The target is a bacterial glycosyltransferase.

Target sequence: MAEKRPTPVKPLTIYFYHTRLTRESYEEWKDYKFPGHILYGLPLLEKYGIRSVMHKYKAFPSRLKLMFYATKEILCCKEPYEVLYGTSFRGLELIILLRALGLYRKPIVIWHHTALKTSSRKIRERISRFFYKGIDHMFLFSKKLIKDSLATGKAPEEKLQLIHWGPDLAFYDHLLQTMPDRKPEGFISTGKENRDVDTMLQAFCATDQQLDLYIAPTNGSVNYQQIIESFCLPDSVRVHYTDGVIPYLLAQKVARKSCVVICCMDFPYTVGLTTLVEAFALGIPVICSRNPNFEMDIDKEEIGITVAYDDVEGWINAIHRIADHPEEAQKMGANARKLAEKRFNLEIFSREIAESLLEISKMSPKKRTFA

Starting minibinder: MDDDDDDDDDDEDVKLVISVLLVLLSLFALYKYAKRKGFDPKVTDLTEDIADKIFEEYFDFDGDDDDDEEEDDY

Predicted complex (target, then binder):
Amino acid sequence: MAEKRPTPVKPLTIYFYHTRLTRESYEEWKDYKFPGHILYGLPLLEKYGIRSVMHKYKAFPSRLKLMFYATKEILCCKEPYEVLYGTSFRGLELIILLRALGLYRKPIVIWHHTALKTSSRKIRERISRFFYKGIDHMFLFSKKLIKDSLATGKAPEEKLQLIHWGPDLAFYDHLLQTMPDRKPEGFISTGKENRDVDTMLQAFCATDQQLDLYIAPTNGSVNYQQIIESFCLPDSVRVHYTDGVIPYLLAQKVARKSCVVICCMDFPYTVGLTTLVEAFALGIPVICSRNPNFEMDIDKEEIGITVAYDDVEGWINAIHRIADHPEEAQKMGANARKLAEKRFNLEIFSREIAESLLEISKMSPKKRTFA
Amino acid sequence: MDDDDDDDDDDEDVKLVISVLLVLLSLFALYKYAKRKGFDPKVTDLTEDIADKIFEEYFDFDGDDDDDEEEDDY
Repeated sequence: MAEKRPTPVKPLTIYFYHTRLTRESYEEWKDYKFPGHILYGLPLLEKYGIRSVMHKYKAFPSRLKLMFYATKEILCCKEPYEVLYGTSFRGLELIILLRALGLYRKPIVIWHHTALKTSSRKIRERISRFFYKGIDHMFLFSKKLIKDSLATGKAPEEKLQLIHWGPDLAFYDHLLQTMPDRKPEGFISTGKENRDVDTMLQAFCATDQQLDLYIAPTNGSVNYQQIIESFCLPDSVRVHYTDGVIPYLLAQKVARKSCVVICCMDFPYTVGLTTLVEAFALGIPVICSRNPNFEMDIDKEEIGITVAYDDVEGWINAIHRIADHPEEAQKMGANARKLAEKRFNLEIFSREIAESLLEISKMSPKKRTFA
Repeated sequence: MDDDDDDDDDDEDVKLVISVLLVLLSLFALYKYAKRKGFDPKVTDLTEDIADKIFEEYFDFDGDDDDDEEEDDY
């Protein structure tokens, strides 16, 4: 077998902007204590010749203070890099505007988690249209998000790229190896963003099935605790209020369950997508709100059951279907794992990101032509 | 498309962006000065609140969406 020789090629160096303690999470990932997809490809970029300068995350109570801190760190960075790769534009607003003004000269590639939007506020709309000139490339999680973004006229099609969110299968496989005696049973709901707790609890109170609900007491302006306290919960429904989440420990709790519940409010983006694809990696079927922004057809792929928004009766029926047909549920879980292996995994996700970063690093700025 | 009117609109957009940035930078500089000099917390809180409102009005491009968490639910 021929030994692999390192290629004497100038490696691409990126500035990796992320809104968490990246170095610490990367070290945990190496020990199978952190799922690598939460680092947006970072752990696997090195095998494509991409080195990363990691942003030094710092928490701020104000988006304005976050923006000024991030701008200072990026402009004062002494390590050379060729591309700014951000997991969101939150905190990068000034750097992006500086690029649009021609005062920041590195290409900017970001994840855009929602579709691009229009605003009824005329000055914001004008600044926003100019702002998007400062982004060289955007990754989005679905074709629908891209279609809706194109409708705004704020970015050309060549700047928008679909990349499927992809869980770290190796992390979950290692986790399951530590749990050889697990006996999956019951339902679990996790996540904190835009969950429809009222519909979920109405349904589970009517079915007497086991539910473990892990949720923060509040999220933004939503008071989940107040909603939950309005119910007289049976013993089968257990609420676990969280204050921050350790992904490894939460994954252990999910791995002991036979079905993952993703009951969400109707928002115009991929609400619950991370919970969804992590369930795929674990081979656990889902009951999920019928979100048109997802890239997979959960019902057609037979990886779970979708329910219309606000449809308590539909949730009750889906819960009974899973509970009463354990062989069907197990088959849905197996189908979900196969789909993750085929289309929704960290290897594919990271390869596509790396290929795009390499391509963008090679592009010369096009001269503007007026034909 | 691609006549001189498009270039004039870009110049006006550049002026607008620079103007709003200068106002925001000036308010932030004033906030930092007031904080360093130990002004009454009501003065520094007011300055910060005004700067945050300007940021929200002009630079909060994801609008009113609750985006404290990105897609990953953590």

All structures and effects described here come from computational prediction, and none has been measured.

## Mutant 1: D2L+L16F+E70L

Compared with the starting design, our template, the predicted outcome is a loss in binding. Binder position 2 makes no steady contact either way. In helix 1, Phe16 keeps Leu16's packing on target Ile123 and Ile127 but loses Arg126. In the acidic tail, Leu70 still touches target Ser88 and His113 but cannot make Glu70's hydrogen bond to Ser88. Either lost interaction could be responsible.

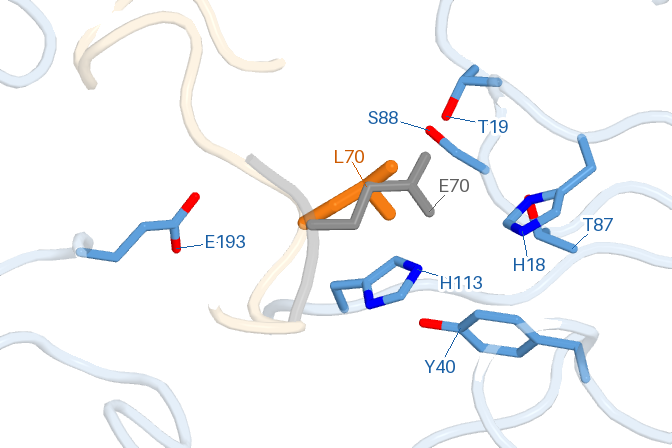
E70L near target Ser88 and His113, with the old side chain gray, the new one orange and target residues blue. Throughout, dashed lines are the polar contacts of just the one model drawn; the discussion ignores those that don't recur across predictions.

## Mutant 2: D13I+E48Y

These changes produce a predicted gain in binding. Ile13 gives up a salt bridge to target Arg126 and instead packs against Arg126, Ile127 and Phe130. In helix 2, Tyr48 trades a salt bridge to target Lys65 for packing on Leu64 and Lys65, plus a hydrogen bond to Ser62, which binder Asp52 no longer makes.

Burying nonpolar surface may be worth more here than the salt bridges, though I can't divide the credit between the changes. This becomes the template.

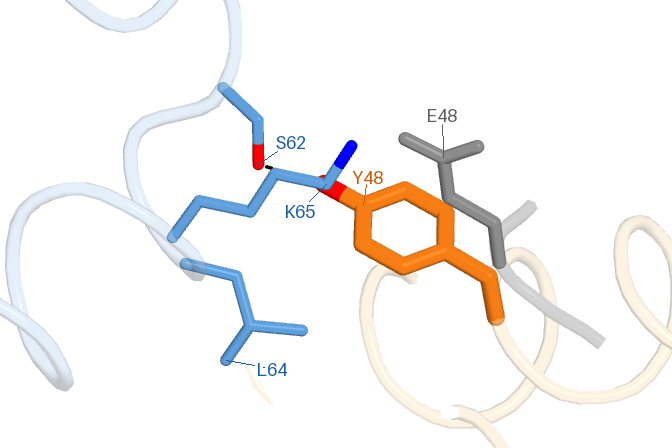
E48Y with target Ser62, Leu64 and Lys65.

## Mutant 3: D10E+D62K+D67G

The modelled interface is plausibly as stable as before. The longer Glu10 forms a salt bridge with target Lys133, which Asp10 only grazes. Lys62 loses Asp62's salt bridges to target Arg63 and Arg90, and sets a positive charge beside Arg90. Gly67 removes only marginal contacts. Gains and losses may cancel, or these charge pairs may matter little. The template stays.

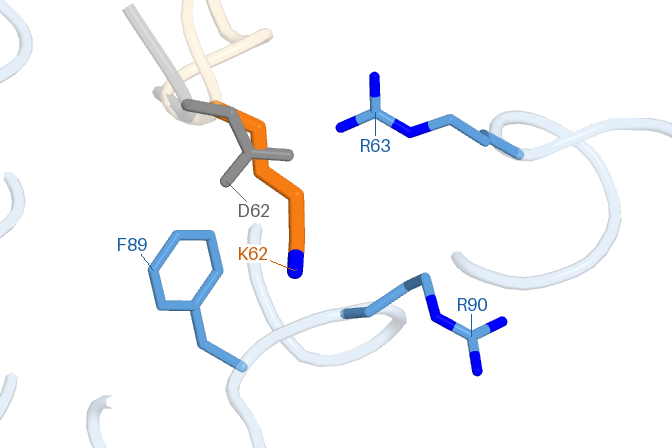
D62K with target Arg63, Phe89 and Arg90.

## Mutant 4: F28L+F61M+Y74M

Predicted affinity falls below the template's. Leu28 keeps target Phe68 but loses Leu64 and Lys65, while Met61 retains Phe61's partners. The terminal Tyr74 packs on target Ile38, Val245 and Pro247 and hydrogen-bonds to Glu278, whereas Met74 finds no steady contact. The binder's pose also shifts. I suspect the lost rings at 28 and 74, though neither is tested alone.

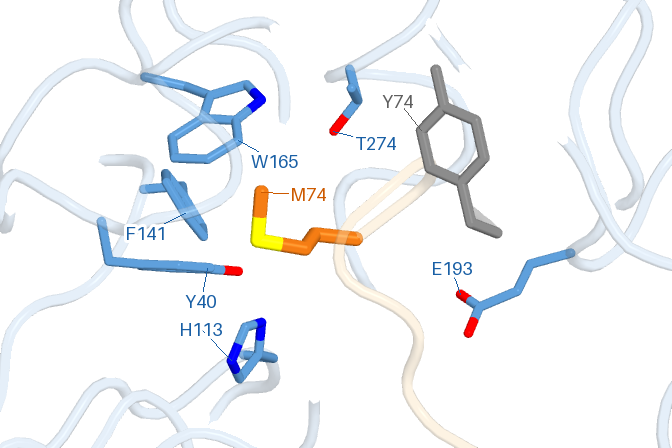
Y74M, with the old binder overlaid on the new pose, near target Tyr40, His113, Phe141 and Trp165.

## Mutant 5: I18E+E57I

All told, this mutant is expected to bind about as well as the template. Glu18 still packs on target Leu101, presumably through its methylene groups. Ile57 loses Glu57's salt bridge to target Arg121 and backbone hydrogen bond to Arg124, but binder Asp60 picks up a backbone hydrogen bond to Arg124, which may compensate. Neither change is kept.

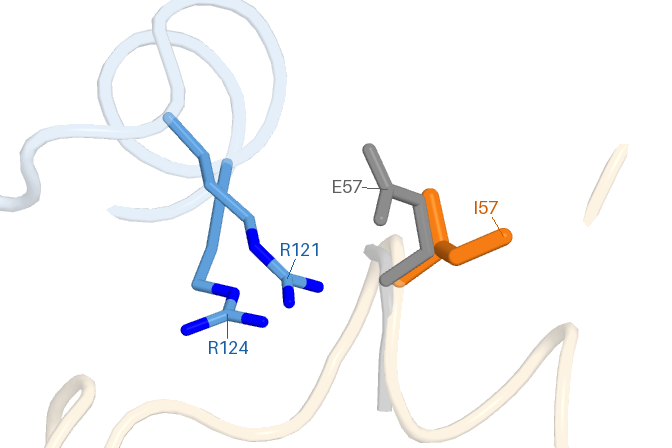
E57I with target Arg121 and Arg124.

## Mutant 6: L25I+D68T+E69Y

The binder is now predicted to hold on more tightly than the template does. Ile25 packs on target Phe68, which Leu25 hardly reaches. Thr68 swaps a salt bridge to target Arg90 for a hydrogen bond to Asn194. Tyr69 gives up Glu69's salt bridge to target Lys117, keeps its packing on Thr114 and Tyr269, and adds Arg90 and His113, including a backbone hydrogen bond to Arg90.

A broad aromatic ring plausibly fills this site better than a carboxylate, but the neighboring tail residues also rearrange, and any of the changes could contribute. All three go into the template.

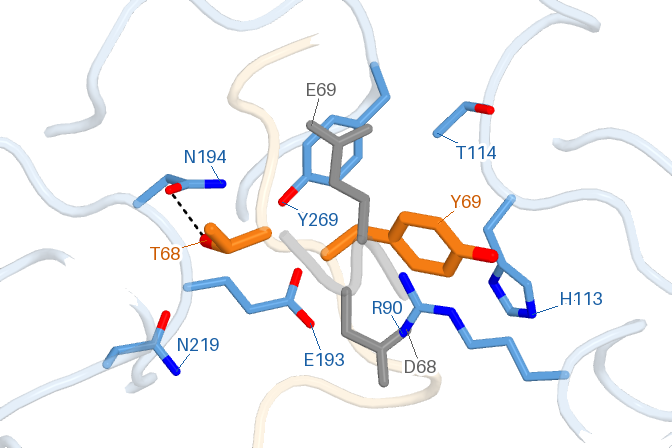
E69Y and D68T with target Arg90, His113, Thr114, Asn194 and Tyr269.

## Mutant 7: D5Y+D72E

Against the template, the computed result is a wash. Binder position 5 has no steady contact as either residue. Glu72 preserves the salt bridge to target Arg20 and packing on Ile38, and also reaches Tyr40. This site seems to accept either acid, and the template stays.

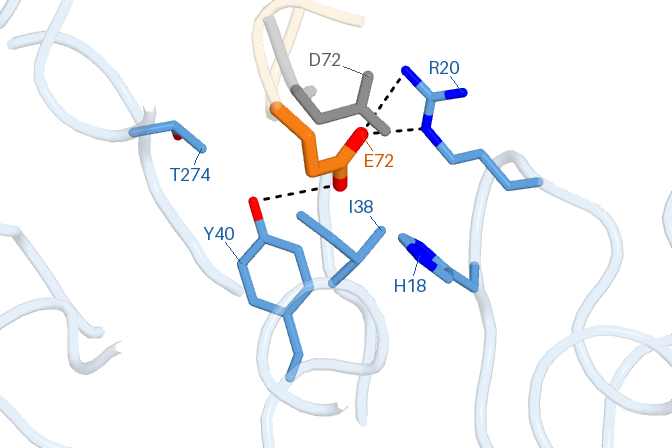
D72E with target Arg20, Ile38 and Tyr40.

## Mutant 8: F28Y+E56A

This pair produces no net change in predicted binding. Tyr28 covers target Leu64, Lys65 and Phe68 just as Phe28 does, so the hydroxyl appears to add little. Ala56 keeps the hydrogen bond to target Arg124, which runs through the backbone and so needs no glutamate side chain. Neither is carried forward.

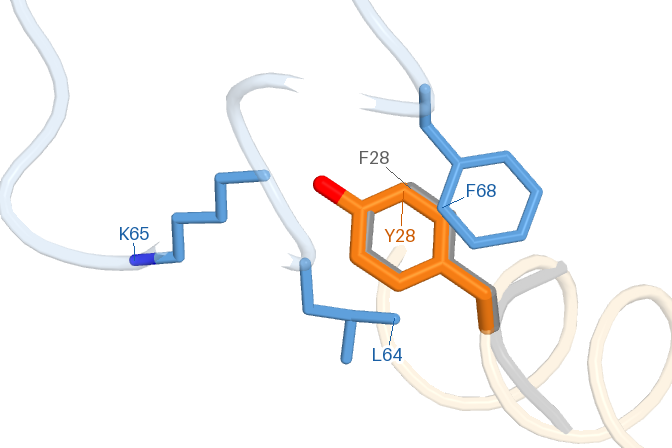
F28Y with target Leu64, Lys65 and Phe68.

## Mutant 9: L21R+F61Q+Y69L

The predicted interface is far less stable. The binder has no reliable pose, so only the old contacts can guide us. Leu21 sits against target Leu94 and Leu97; Phe61 against Phe89, Ile127, Ser128 and Phe131; and Tyr69 against Arg90, His113, Thr114 and Tyr269.

Putting arginine among leucines is a plausible culprit, since burying a charge is costly. Losing the Tyr69 ring could also matter, and this mutant cannot separate the changes.

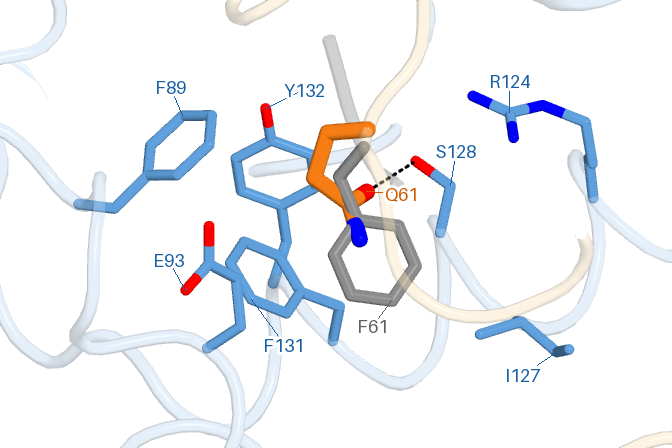
F61Q with target Phe89, Ile127, Ser128 and Phe131.

## Mutant 10: D60H+G63Y

Modelled affinity stands level with the template's. In the loop after helix 2, His60 makes a backbone hydrogen bond to target Arg124, which Asp60 only brushes. Tyr63 adds packing on target Lys117, Thr118, Ser119 and Arg124 and a hydrogen bond to Ser128. However, binder Asp62 and Asp64 lose their hydrogen bonds to Lys117 and Ser120. The new contacts may simply replace the old ones, and the template stays.

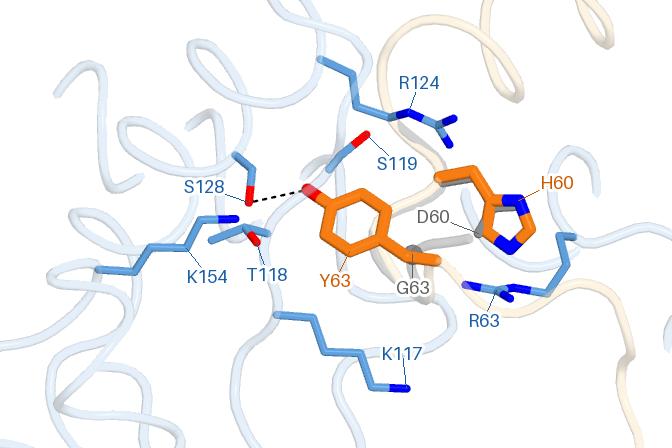
G63Y and D60H with target Lys117, Thr118, Ser119, Arg124 and Ser128.

## Mutant 11: V17Y+D60W

Overall, this mutant is predicted to bind more weakly. Tyr17 keeps Val17's contacts with target Ile127 and Phe130 and adds Leu97, while Trp60 packs on Arg124. Yet binder Ile13 and Leu16 lose Ile127, and Ile18 loses Leu101. My reading is that the bulky tyrosine pries helix 1 away from the target, although Trp60 could share the blame.

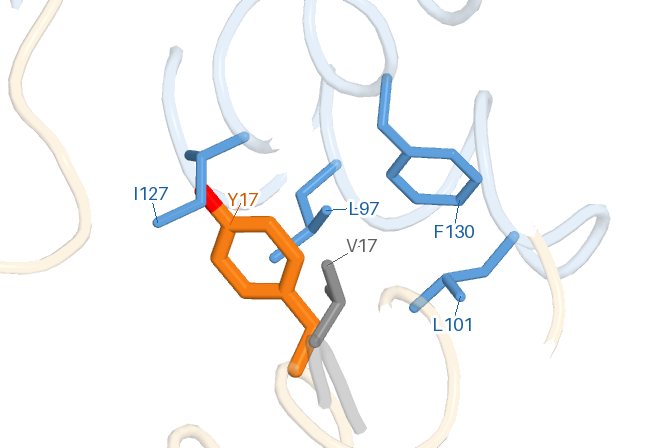
V17Y with target Leu97, Leu101, Ile127 and Phe130.

## Mutant 12: F61Q+E71Y

The binder is expected to hold on about as tightly as the template does. Gln61 loses target Ile127 but still packs on Phe89, Ser128 and Phe131, and hydrogen-bonds to Ser128. Tyr71 leaves Glu71's site at target Thr19, Tyr40 and Ser88 for Arg90, His113, Glu193 and Tyr269.

Unless Tyr71 is masking a penalty, glutamine is acceptable at 61, which points toward L21R or Y69L as the trouble in mutant 9. The template stays.

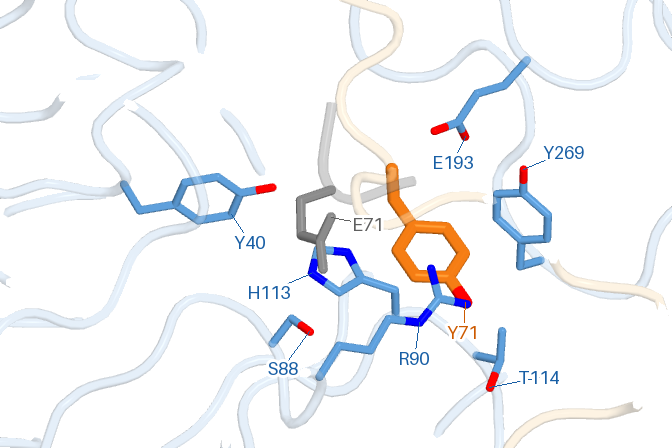
E71Y with target Tyr40, Ser88, Arg90, His113, Glu193 and Tyr269.

## Mutant 13: E57M+D73E

Relative to the template, the predicted outcome is a draw. Met57 drops the salt bridge to target Arg121, as Ile57 did, again suggesting that it is dispensable. Glu73 keeps the salt bridge to target Arg195 and hydrogen bonds to the backbone of Lys192 and Glu193, while trading a hydrogen bond to Thr275 for packing on Thr274. Neither change is kept.

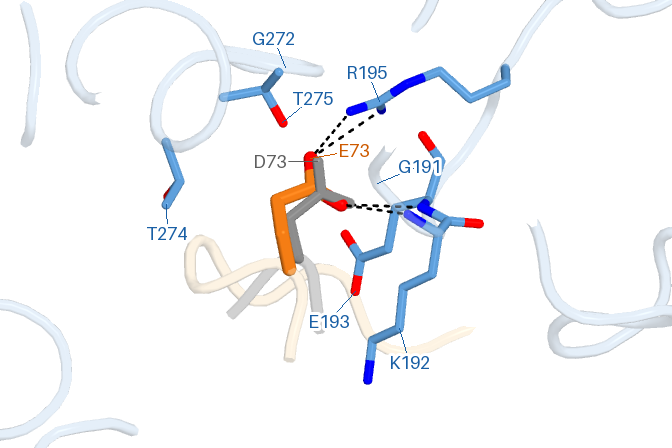
D73E with target Lys192, Glu193, Arg195, Thr274 and Thr275.

## Mutant 14: V14L+A51E+D52F

These changes produce a large loss in predicted binding. Leu14 contacts target Leu101 and Phe370 in place of Val14's partner, Phe130. Glu51 and Phe52 both pack on target Leu64, which the old residues scarcely touch. Meanwhile, binder Leu24 loses Leu64, Ile13 loses Ile127, and Asp10 loses its salt bridge to Lys133. Larger side chains may be crowding helix 1, but the contacts don't fully explain so big a drop.

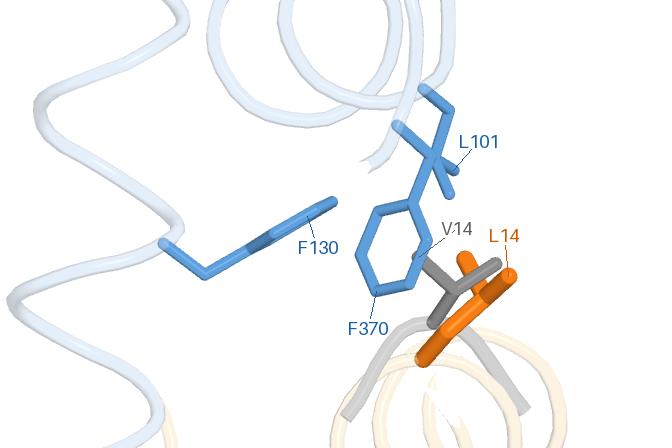
V14L with target Leu101, Phe130 and Phe370.

## What the predictions favor

The best design is mutant 6, which carries D13I+L25I+E48Y+D68T+E69Y and has a confidently modelled interface.

Final sequence: MDDDDDDDDDDEIVKLVISVLLVLISLFALYKYAKRKGFDPKVTDLTYDIADKIFEEYFDFDGDDDDTYEEDDY

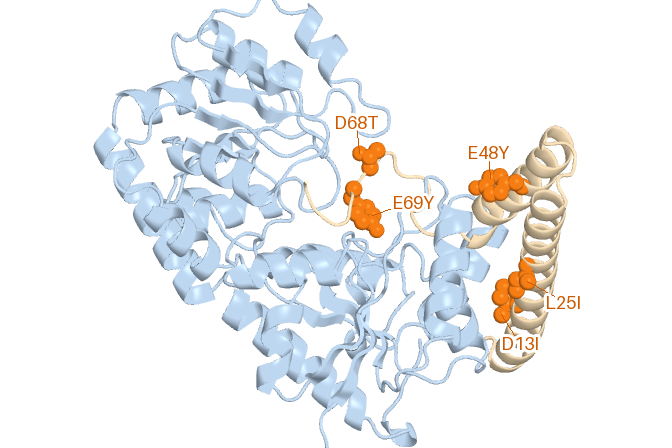
The whole final complex, with the target pale blue, the binder pale orange and side chains that differ from the start as orange spheres.

The predictions favor closely fitted nonpolar side chains along helix 1. Binder Ile13, Val14, Val17 and Leu21 cover target Leu94, Leu97, Ile127 and Phe130, while Leu24, Ile25 and an aromatic ring at 28 meet the patch around Leu64 and Phe68. Helix 2 adds Tyr48, along with Phe55, Tyr58 and Phe59, which were never varied.

In the tail, they favor tyrosine at 69 against target Arg90 and His113, tyrosine at 74 near Pro247 and Glu278, and an acid of either length at 72 and 73, facing Arg20 and Arg195. Both predicted gains replace acids with uncharged residues that pack or hydrogen-bond, so a nearby positive charge does not always call for a carboxylate. Binder positions 18, 56, 57 and 61 appear fairly tolerant.

Since changes always come in groups, the warnings are inferences: avoid extra bulk at 14, 17, 51 and 52, a charge at 21, and loss of the rings at 28, 69 and 74. Above all, be wary of a larger side chain that gains contacts while its neighbors lose theirs.